How a 63-residue minibinder can better fit a Panacea-domain antitoxin

The surface covered here is a run of helices with an oily middle and charged edges. Leucines, alanines and aromatic rings line the centre, arginines and lysines sit around them, and a loop with a neighbouring helix forms a second patch to one side. The target is an Antitoxin SocA-like Panacea domain-containing protein from Sphingomonadales. The structures and the binding effects below are all computed predictions; none has been measured.

Target sequence: MENLDGDLTGLDPRIVANYIIDRAEGPIRHIALQKLLYFSHCLYLMRFKKPLIKGYFEAWTYGPVHPAVYSAFKGQGAAPIKKKALKKDLRTGSHSELPSLSDPEARKVVNLTMAAYEGLSDSQLVNLSHAAGGPWDVIKNKSKSEKLIGLKIPNELILAEFRNHKLPSHMLDNTGAIDGQEDTPLTYNGLG
Starting binder sequence: MTEEEFKEIKKIVKAAKNDPELGPYYEPLALLVESDKEEEVGEFFKKFFTKEEIKRLKKKAKK

Predicted structure:
């Protein structure tokens, strides 16, 4: 395996996030966007042994979160997303459209992810991302045992552990909605 | 899709679970089957996986 450094390799995560929004058959919330992006990234990584998107996911309370995507969409709150991410010209402050997702293999993986996962509720998506033995669960347990905060979910861990998670036995059960609270990085007992 | 093709798709998806390369795809494929979207699984196999991978899964599915 060559370069697995997600910081420098892969597509702009906002371009992929915008494609997910365009592809969605109905309104989606930021938390669903993050999970759909995460599963797309994992499936692409497992198939092609290289990252779909630049950067890293982090372990947050409601599952993996990509901080660049969080930053791009946090201003819309917990309501369904109304606006796609834009490119900001740092010199002028003006905004313009990001390019469309044109990579055919990336589109195929995202399309599969949407077909399979889009019909799940936000809490079902979160539960899948929390699956025992999966990458988030491994980082959560490492964070707790080593008393570390805000640990990244490295691509190497995804390659090692994504196949090992268990499909929840009740994934079609709709046992409640996630409150409108914003997501936060995991914290440890006594760390504050 | 015929009833026979439907049953074959389910067996192939089940065989993917323990495949060393295709195992990570078991979950989304199983969700499609649980959602009665086996035709979409078939289309995805035609367009995404190699002929060798499909043949390998079909062989496992007959065991």
């Amino acid at each position: 395996m060559e370069n697995l450094d997600g910081d420098l390799t892969g597509l702009d995560p906002r371009i992929v996030a915008n494609y997910i929004i365009d592809r969605a058959e109905g309104p989606i919330r930021h938390i669903a966007l993050q999970k759909l992006l995460y599963f797309s990234h994992c499936l692409y990584l497992m198939r092609f042994k290289k990252p779909l998107i630049k950067g890293y996911f982090e372990a947050w309370t409601y599952g993996p979160v990509h901080p660049a995507v969080y930053s791009a969409f946090k201003g819309q709150g917990a309501a369904p997303i109304k606006k796609k991410a834009l490119k900001k010209d740092l010199r002028t402050g003006s905004h313009s459209e990001l390019p469309s997702l044109s990579d055919p293999e990336a589109r195929k993986v995202v399309n599969l992810t949407m077909a399979a996962y889009e019909g799940l509720s936000d809490s079902q998506l979160v539960n899948l991302s929390h699956a025992a033995g999966g990458p988030w669960d491994v980082i959560k347990n490492k964070s707790k045992s080593e008393k570390l905060i805000g640990l990244k979910i490295p691509n190497e861990l995804i390659l090692a552990e994504f196949r090992n998670h268990k499909l929840p036995s009740h994934m079609l059960d709709n046992t409640g909605a996630i409150d409108g609270q914003e997501d936060t990085p995991l914290t440890y007992n006594g760390l504050g | 899709m015929t009833e026979e093709e439907f049953k074959e798709i389910k067996k192939i998806v089940k065989a993917a679970k323990n495949d060393p390369e295709l195992g990570p795809y078991y979950e989304p494929l199983a969700l499609l089957v649980e959602s009665d979207k086996e035709e979409e699984v078939g289309e995805f196999f035609k367009k995404f996986f190699t002929k060798e991978e499909i043949k390998r899964l079909k062989k496992k599915a007959k065991k």

On the target, L43, V109, L112, A115, A116 and Y117 belong to the oily centre, R47 and K108 to its charged rim, and H165 to L172 to the side patch. The starting binder lays its second helix across the centre. There P28 and L31 pack on Y117, L32 packs on A115 and A116, and E27 hydrogen-bonds to Y117 and H165. Its third helix brings F44 to L112 and F48 to R47 and V109, while E53, on the fourth, forms a salt bridge with R47. Each step below makes two mutations in the working design, which changes only when a step is carried forward.

1. Is the binding of the binder to the target lower or higher after E34R/T50V? Lower, by prediction, so the starting binder remains the working design. E34, on the second helix, lies only at the margin of the target's M171 and L172, and R34 finds no lasting contact there. T50, in a loop, is marginal to R47, and V50 is no different. The modelled pose shifts, however, and the binder's E27 loses its hydrogen bond to Y117 and its packing on Y117 and L167, gaining only K166. That disturbance at E27 probably accounts for part of the drop.

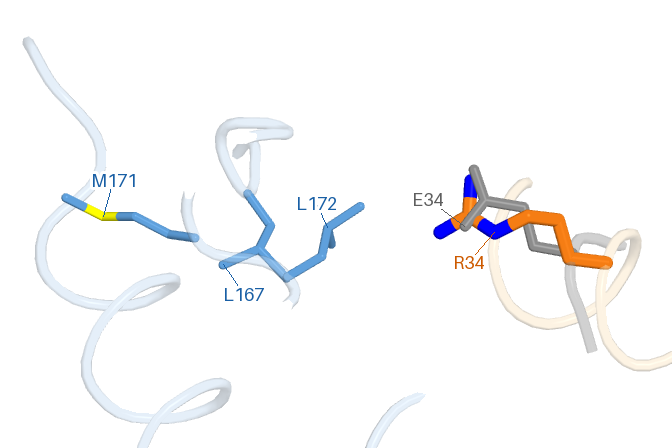
Close-up of E34R, with the old side chain gray, the new one orange and the target's L167, M171 and L172 blue. Only one of the repeated predictions is pictured each time, with dashes for its possible hydrogen bonds; the text goes by what most predictions agree on, which may be fewer bonds.

2. Does the K17R/K47F variant lose affinity for the target? No, it is predicted to gain affinity, and both mutations enter the working design. K17, on the first helix, touches nothing steadily. R17 hydrogen-bonds through its side chain to the backbone of the target's L167, and through its own backbone to K166. K47, on the third helix, offers only a backbone hydrogen bond to K108. F47 makes one to R47 instead and packs on F48, E105, K108, V109 and L112. A likely reason for the gain is that an aromatic ring suits this largely apolar pocket better than a lysine's charge, but the two mutations arrive together and their shares are unknown. The pose also shifts, and E27 trades Y117 for L128, K166 and the backbone of L167.

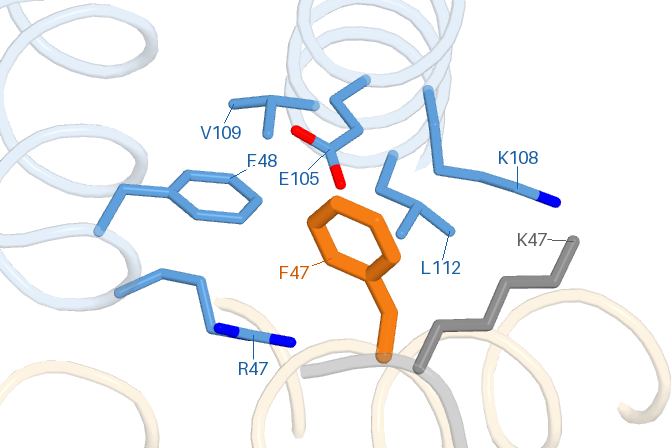
Close-up of K47F, the old binder laid onto the new pose, with the target's R47, F48, E105, K108, V109 and L112.

3. If the L31I/F47E variant were made, would it lose grip on the target? Yes, its grip would be expected to loosen, and the working design keeps L31 and F47. I31, in the middle of the second helix, still packs on the target's A116 and Y117 but no longer on L120. E47 gains a salt bridge with R47 and keeps L112, yet gives up F48, E105, K108 and V109. Elsewhere, the binder's K37 and E43 lose their salt bridges with E118 and K108. It seems that one new charge pair does not repay the lost packing.

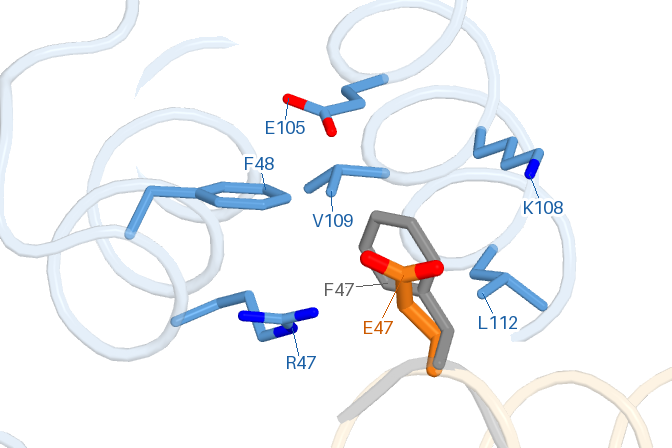
Close-up of F47E, with the target's R47, F48, E105, K108, V109 and L112.

4. Does the binder bind the target better with P28F/F47Y? No, much worse, according to the prediction, and neither mutation is kept. P28, on the second helix, packs on the target's Y117, and F28 reaches further, to L43, T113 and F162 as well. Y47 holds on to F48 and K108 but loses E105, V109 and L112. Other binder residues retreat: R17 loses its backbone hydrogen bond to K166, E27 leaves L128, and L31 leaves L120. The bulk of F28 may be crowding its neighbours, though the contacts alone do not explain so large a fall.

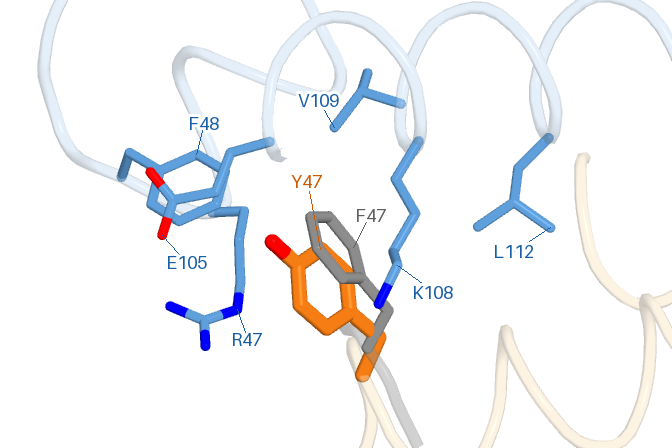
Close-up of F47Y, with the target's R47, F48, E105, K108, V109 and L112.

5. Can you tell me whether Y25R/F44A improves or worsens binding to the target? It worsens it, by a large predicted margin, so Y25 and F44 stay. Y25, near the start of the second helix, packs on the target's L43, and its side chain hydrogen-bonds to the backbone of R47. R25 turns to M46 and the backbone of L159. A44, on the third helix, still packs on L112, as F44 does. Beside the mutated residue, P24 loses M46 and F162. Perhaps the charged arginine is a poor substitute for an aromatic ring against L43, but the smaller side chain at 44 could contribute too.

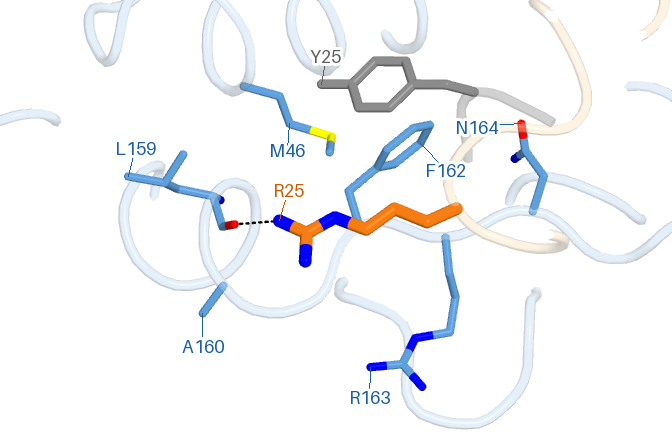
Close-up of Y25R, the old binder laid onto the new pose, with the target's M46, L159, A160, F162, R163 and N164.

6. Is the binding of the binder to the target lower or higher after L31R/F44D? Far lower, in the model's estimate, and the working design is unchanged. L31 packs on the target's A116, Y117 and L120, whereas R31 makes no lasting contact at all. F44 packs on L112, and D44 is left at the fringe of K108 and L112. The pose shifts, and P24 and Y25 lose their packing on M46, F162 and L43. Both mutations put a charge where the target is mainly apolar, which plausibly costs binding, though the pair cannot say which costs more.

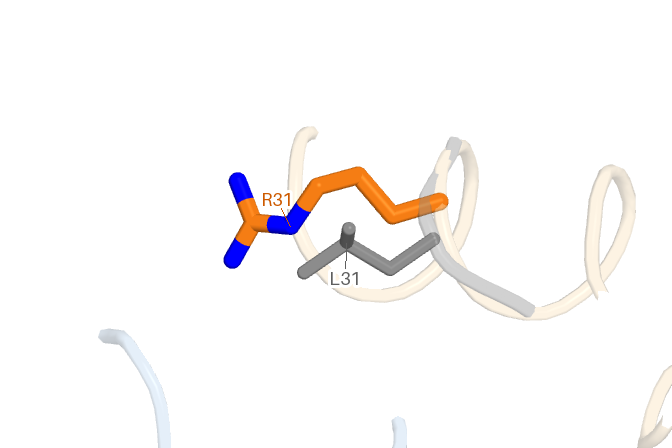
Close-up of L31R, the old binder laid onto the new pose, where no target residue is close enough to be drawn.

7. Does the E27L/F44L variant lose affinity for the target? Yes, a great deal of affinity is predicted to be lost, and the working design retains both residues. E27, on the second helix, packs on the target's L128, H165, K166 and L167, and its side chain hydrogen-bonds to the backbone of L167. L27 gains Y117 but loses K166, L167 and that hydrogen bond. L44 packs on L112 just as F44 does. Leucine's side chain cannot hydrogen-bond, a probable handicap at position 27, although F44L may share the blame.

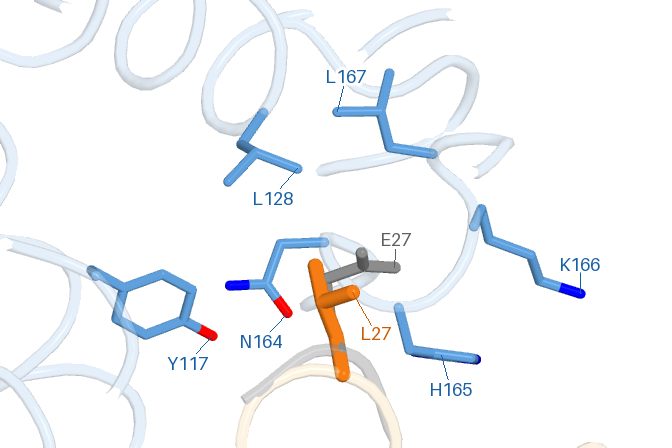
Close-up of E27L, with the target's Y117, L128, N164, H165, K166 and L167.

8. If the L32F/F47M variant were made, would it lose grip on the target? Yes, its modelled grip would loosen, so neither mutation goes forward. F32, on the second helix, packs on the target's A115 and A116 exactly as L32 does. M47 keeps F48, K108, V109 and L112, losing only E105. The larger changes are next door, where the binder's L31 leaves A116 and L120, and K37 loses its salt bridge with E118. One possibility is that the bulkier F32 pushes L31 aside.

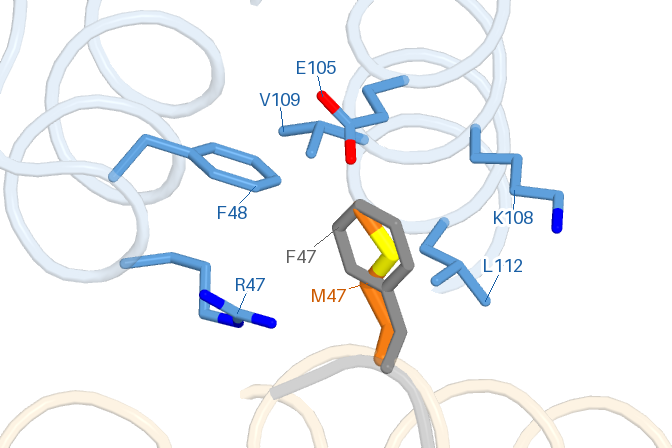
Close-up of F47M, with the target's R47, F48, E105, K108, V109 and L112.

9. Does the binder bind the target better with E40I/F47L? No, worse, the prediction says, and the working design stands. Position 40, on the third helix, packs on the target's A115 with either residue. L47 keeps its backbone hydrogen bond to R47 and its packing on K108, V109 and L112, but F48 and E105 are left uncovered. The binder's E43 also loses its salt bridge with K108. Leucine is smaller than phenylalanine and probably fills this pocket less well.

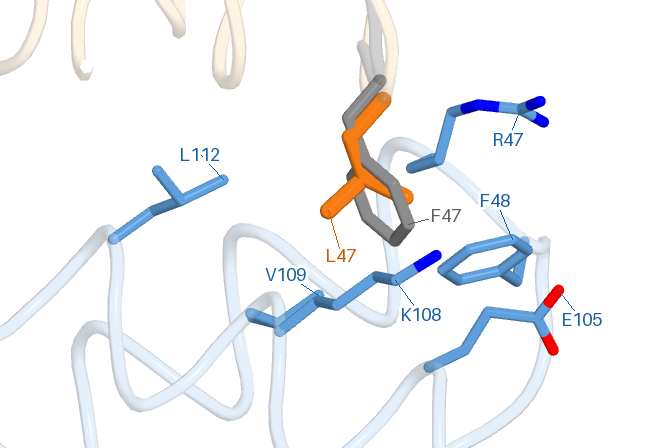
Close-up of F47L, with the target's R47, F48, E105, K108, V109 and L112.

10. Can you tell me whether P20E/E34L improves or worsens binding to the target? It improves it, by prediction, and both mutations join K17R and K47F in the working design. P20, in the loop between the first two helices, has no steady contact, while E20 makes a backbone hydrogen bond to the target's R163. E34 also touches nothing steadily, and L34 packs on M171 and L172. Nearby, V13 now packs on L172 and K14 forms a salt bridge with D173. There are losses as well, including K37's salt bridge with E118. Placing an oily side chain against M171 and L172 is a reasonable explanation, but the contribution of P20E is not separated from it.

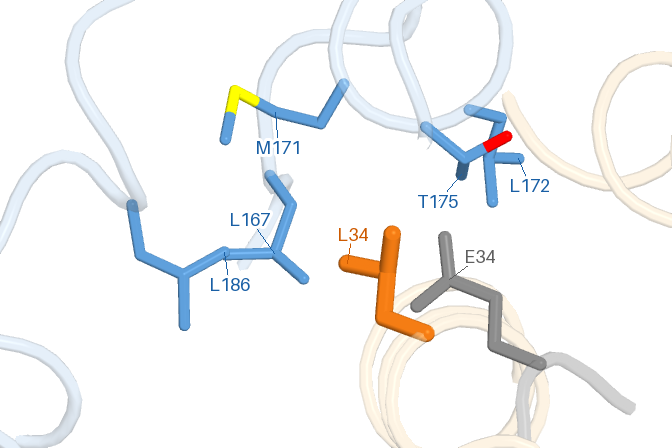
Close-up of E34L, with the target's L167, M171, L172, T175 and L186.

11. Is the binding of the binder to the target lower or higher after K14E/R17Y? Lower, as computed, and the working design keeps K14 and R17. Both sit on the first helix. K14 packs on the target's L172 and pairs with D173, while E14 has no steady contact. R17 packs on K166 and S169 and hydrogen-bonds to the backbone of L167, which Y17 only grazes. V13, E20 and Y26 lose contacts too, with L172, R163 and L167. This combined loosening of the side patch fits the result, without showing that either mutation alone would do harm.

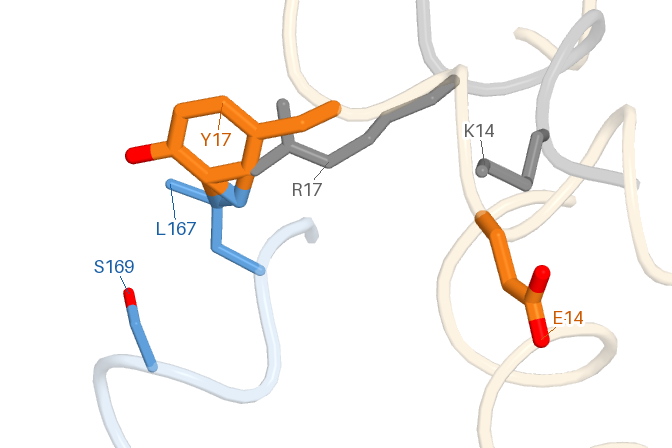
Close-up of R17Y and K14E, the old binder laid onto the new pose, with the target's L167 and S169.

12. Does the K10Y/F44W variant lose affinity for the target? Yes, the predicted loss is large, and neither mutation is adopted. K10, on the first helix, is only marginal to the target's L172 and T175, and Y10 has no steady contact. W44 packs firmly on L43 and L112, which F44 meets only at the edge. Meanwhile K14 loses D173, R17 loses S169, and E20 loses its backbone hydrogen bond to R163. Tryptophan's extra bulk may upset the fit, but the contacts do not really explain the size of the fall.

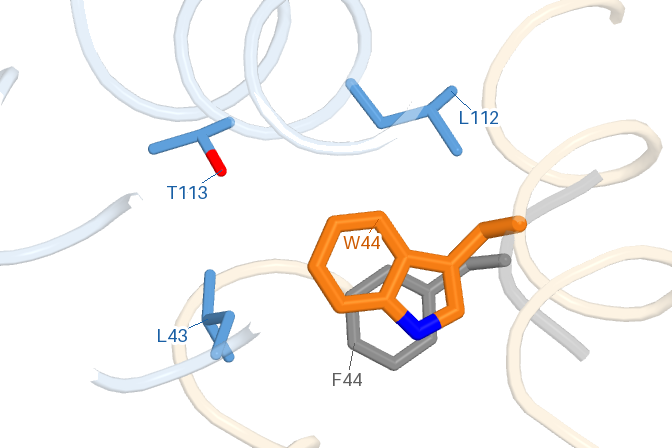
Close-up of F44W, with the target's L43, L112 and T113.

13. If the K14E/L32M variant were made, would it lose grip on the target? No, its grip is predicted to stay about the same, and the working design is left as it was. E14 again gives up the target's L172 and D173, and V13 leaves L172. M32 packs on A115 and A116 just as L32 does. R17 moves its side-chain hydrogen bond from the backbone of L167 to that of K166, E27 gains one to H165, and F44 packs on L112. These gains may offset the lost salt bridge.

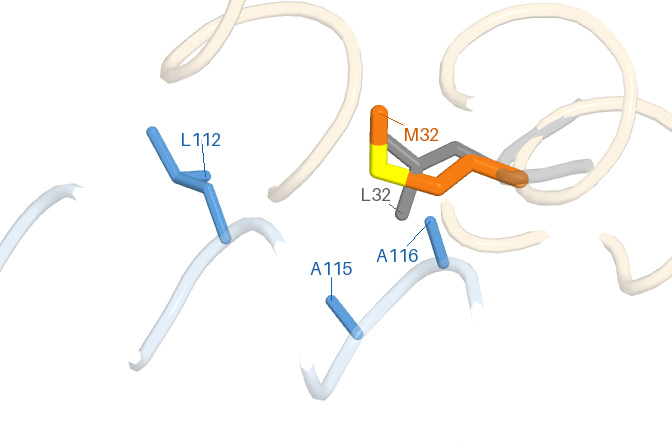
Close-up of L32M, with the target's L112, A115 and A116.

14. Does the binder bind the target better with D19H/F48V? No, far worse, by prediction, and D19 and F48 remain. D19, in the loop after the first helix, lies at the margin of the target's R163. F48, on the third helix, packs on L43, R47 and L112. The variant's placement is too uncertain for its new contacts to be read. Valine is smaller than phenylalanine and has no ring, so it would probably cover those three residues poorly, but the role of D19H is unknown.

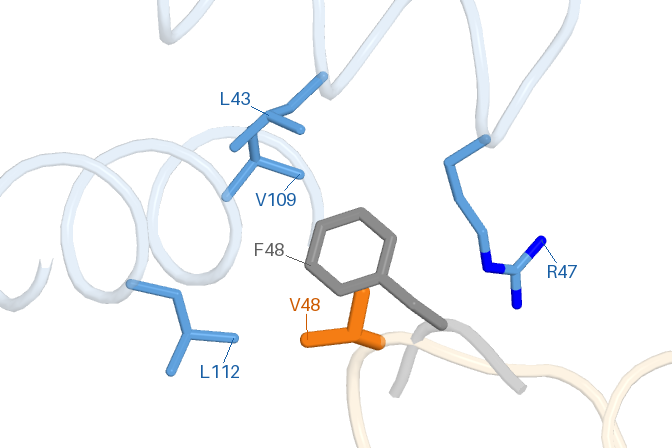
Close-up of F48V, the variant laid onto the earlier design's pose, with the target's L43, R47, V109 and L112.

15. Can you tell me whether R17K/Y26I improves or worsens binding to the target? It worsens it, and the predicted effect is large, so the working design is kept. Y26, on the second helix, packs on the target's K166, L167 and L172, and I26 holds none of them. K17 likewise loses all that R17 has at K166, L167 and S169. V13, K14 and E20 then lose L172, D173 and R163. Isoleucine lacks the broad aromatic ring of tyrosine, which may be why the side patch comes loose, though R17K could add to it.

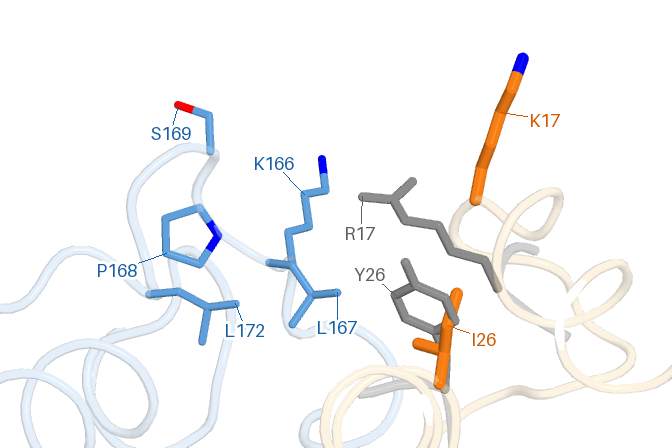
Close-up of Y26I and R17K, with the target's K166, L167, P168, S169 and L172.

16. Is the binding of the binder to the target lower or higher after R17Y/P24V? Neither; it is predicted to be essentially the same, and the mutations are not carried forward. Y17 packs on the target's K166 and S169 as R17 does, and swaps the side-chain hydrogen bond to L167 for a backbone one to K166. V24, at the start of the second helix, keeps M46 and R163 and adds F162. Against that, Y25 loses its hydrogen bonds to the backbone of M46 and R47, and P28 leaves Y117. Gains and losses seem to balance.

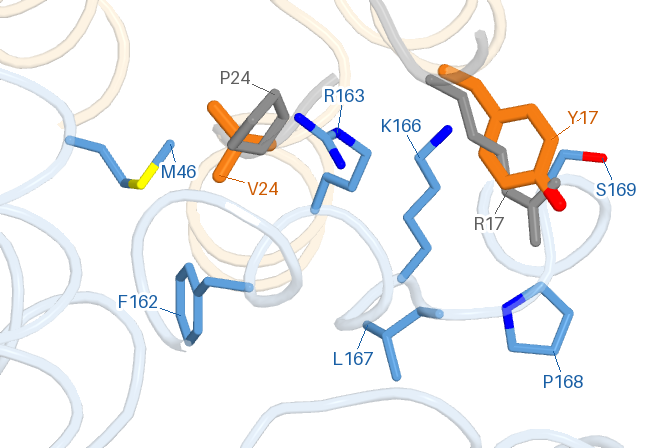
Close-up of R17Y and P24V, with the target's M46, F162, R163, K166, L167, P168 and S169.

The best design is therefore the one reached at step 10, carrying K17R, K47F, P20E and E34L. It is predicted to bind far better than the starting binder.

Final binder sequence: MTEEEFKEIKKIVKAARNDEELGPYYEPLALLVLSDKEEEVGEFFKFFFTKEEIKRLKKKAKK

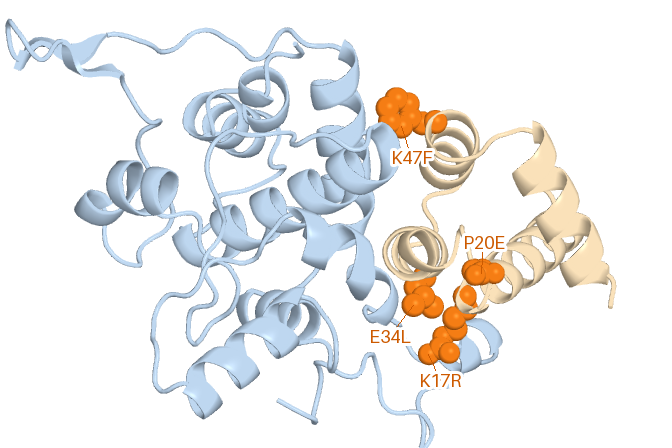
The whole final complex, target pale blue and binder pale orange, with the side chains that differ from the start as orange spheres.

What does this target want from a binder? The predictions favor oily and aromatic side chains over its centre. Phenylalanine at 47 is the clearest case: glutamate, tyrosine, methionine and leucine all appear in weaker variants, though always beside a second mutation. Leucine at 31 suits A116, Y117 and L120, and arginine there loses them all. Position 32 meets two small alanines and seems to accept leucine or methionine, with phenylalanine doubtful. F48 looks worth keeping, as does F44, whose four replacements all sit in much weaker pairs for reasons the contacts leave unclear.

The side patch favors leucine at 34, against M171 and L172, and tyrosine at 26. At 25, tyrosine serves both L43 and the nearby backbone. Glutamate at 27 is the useful polar exception, because it can hydrogen-bond at the patch's edge. Positions 14 and 17 are more forgiving: K14E and R17Y each appear once in a variant that holds its predicted strength, but together they weaken it. What to avoid, on this evidence, is a charge pointed at the oily centre, a small side chain in place of a packed ring, and extra bulk where the fit is already close.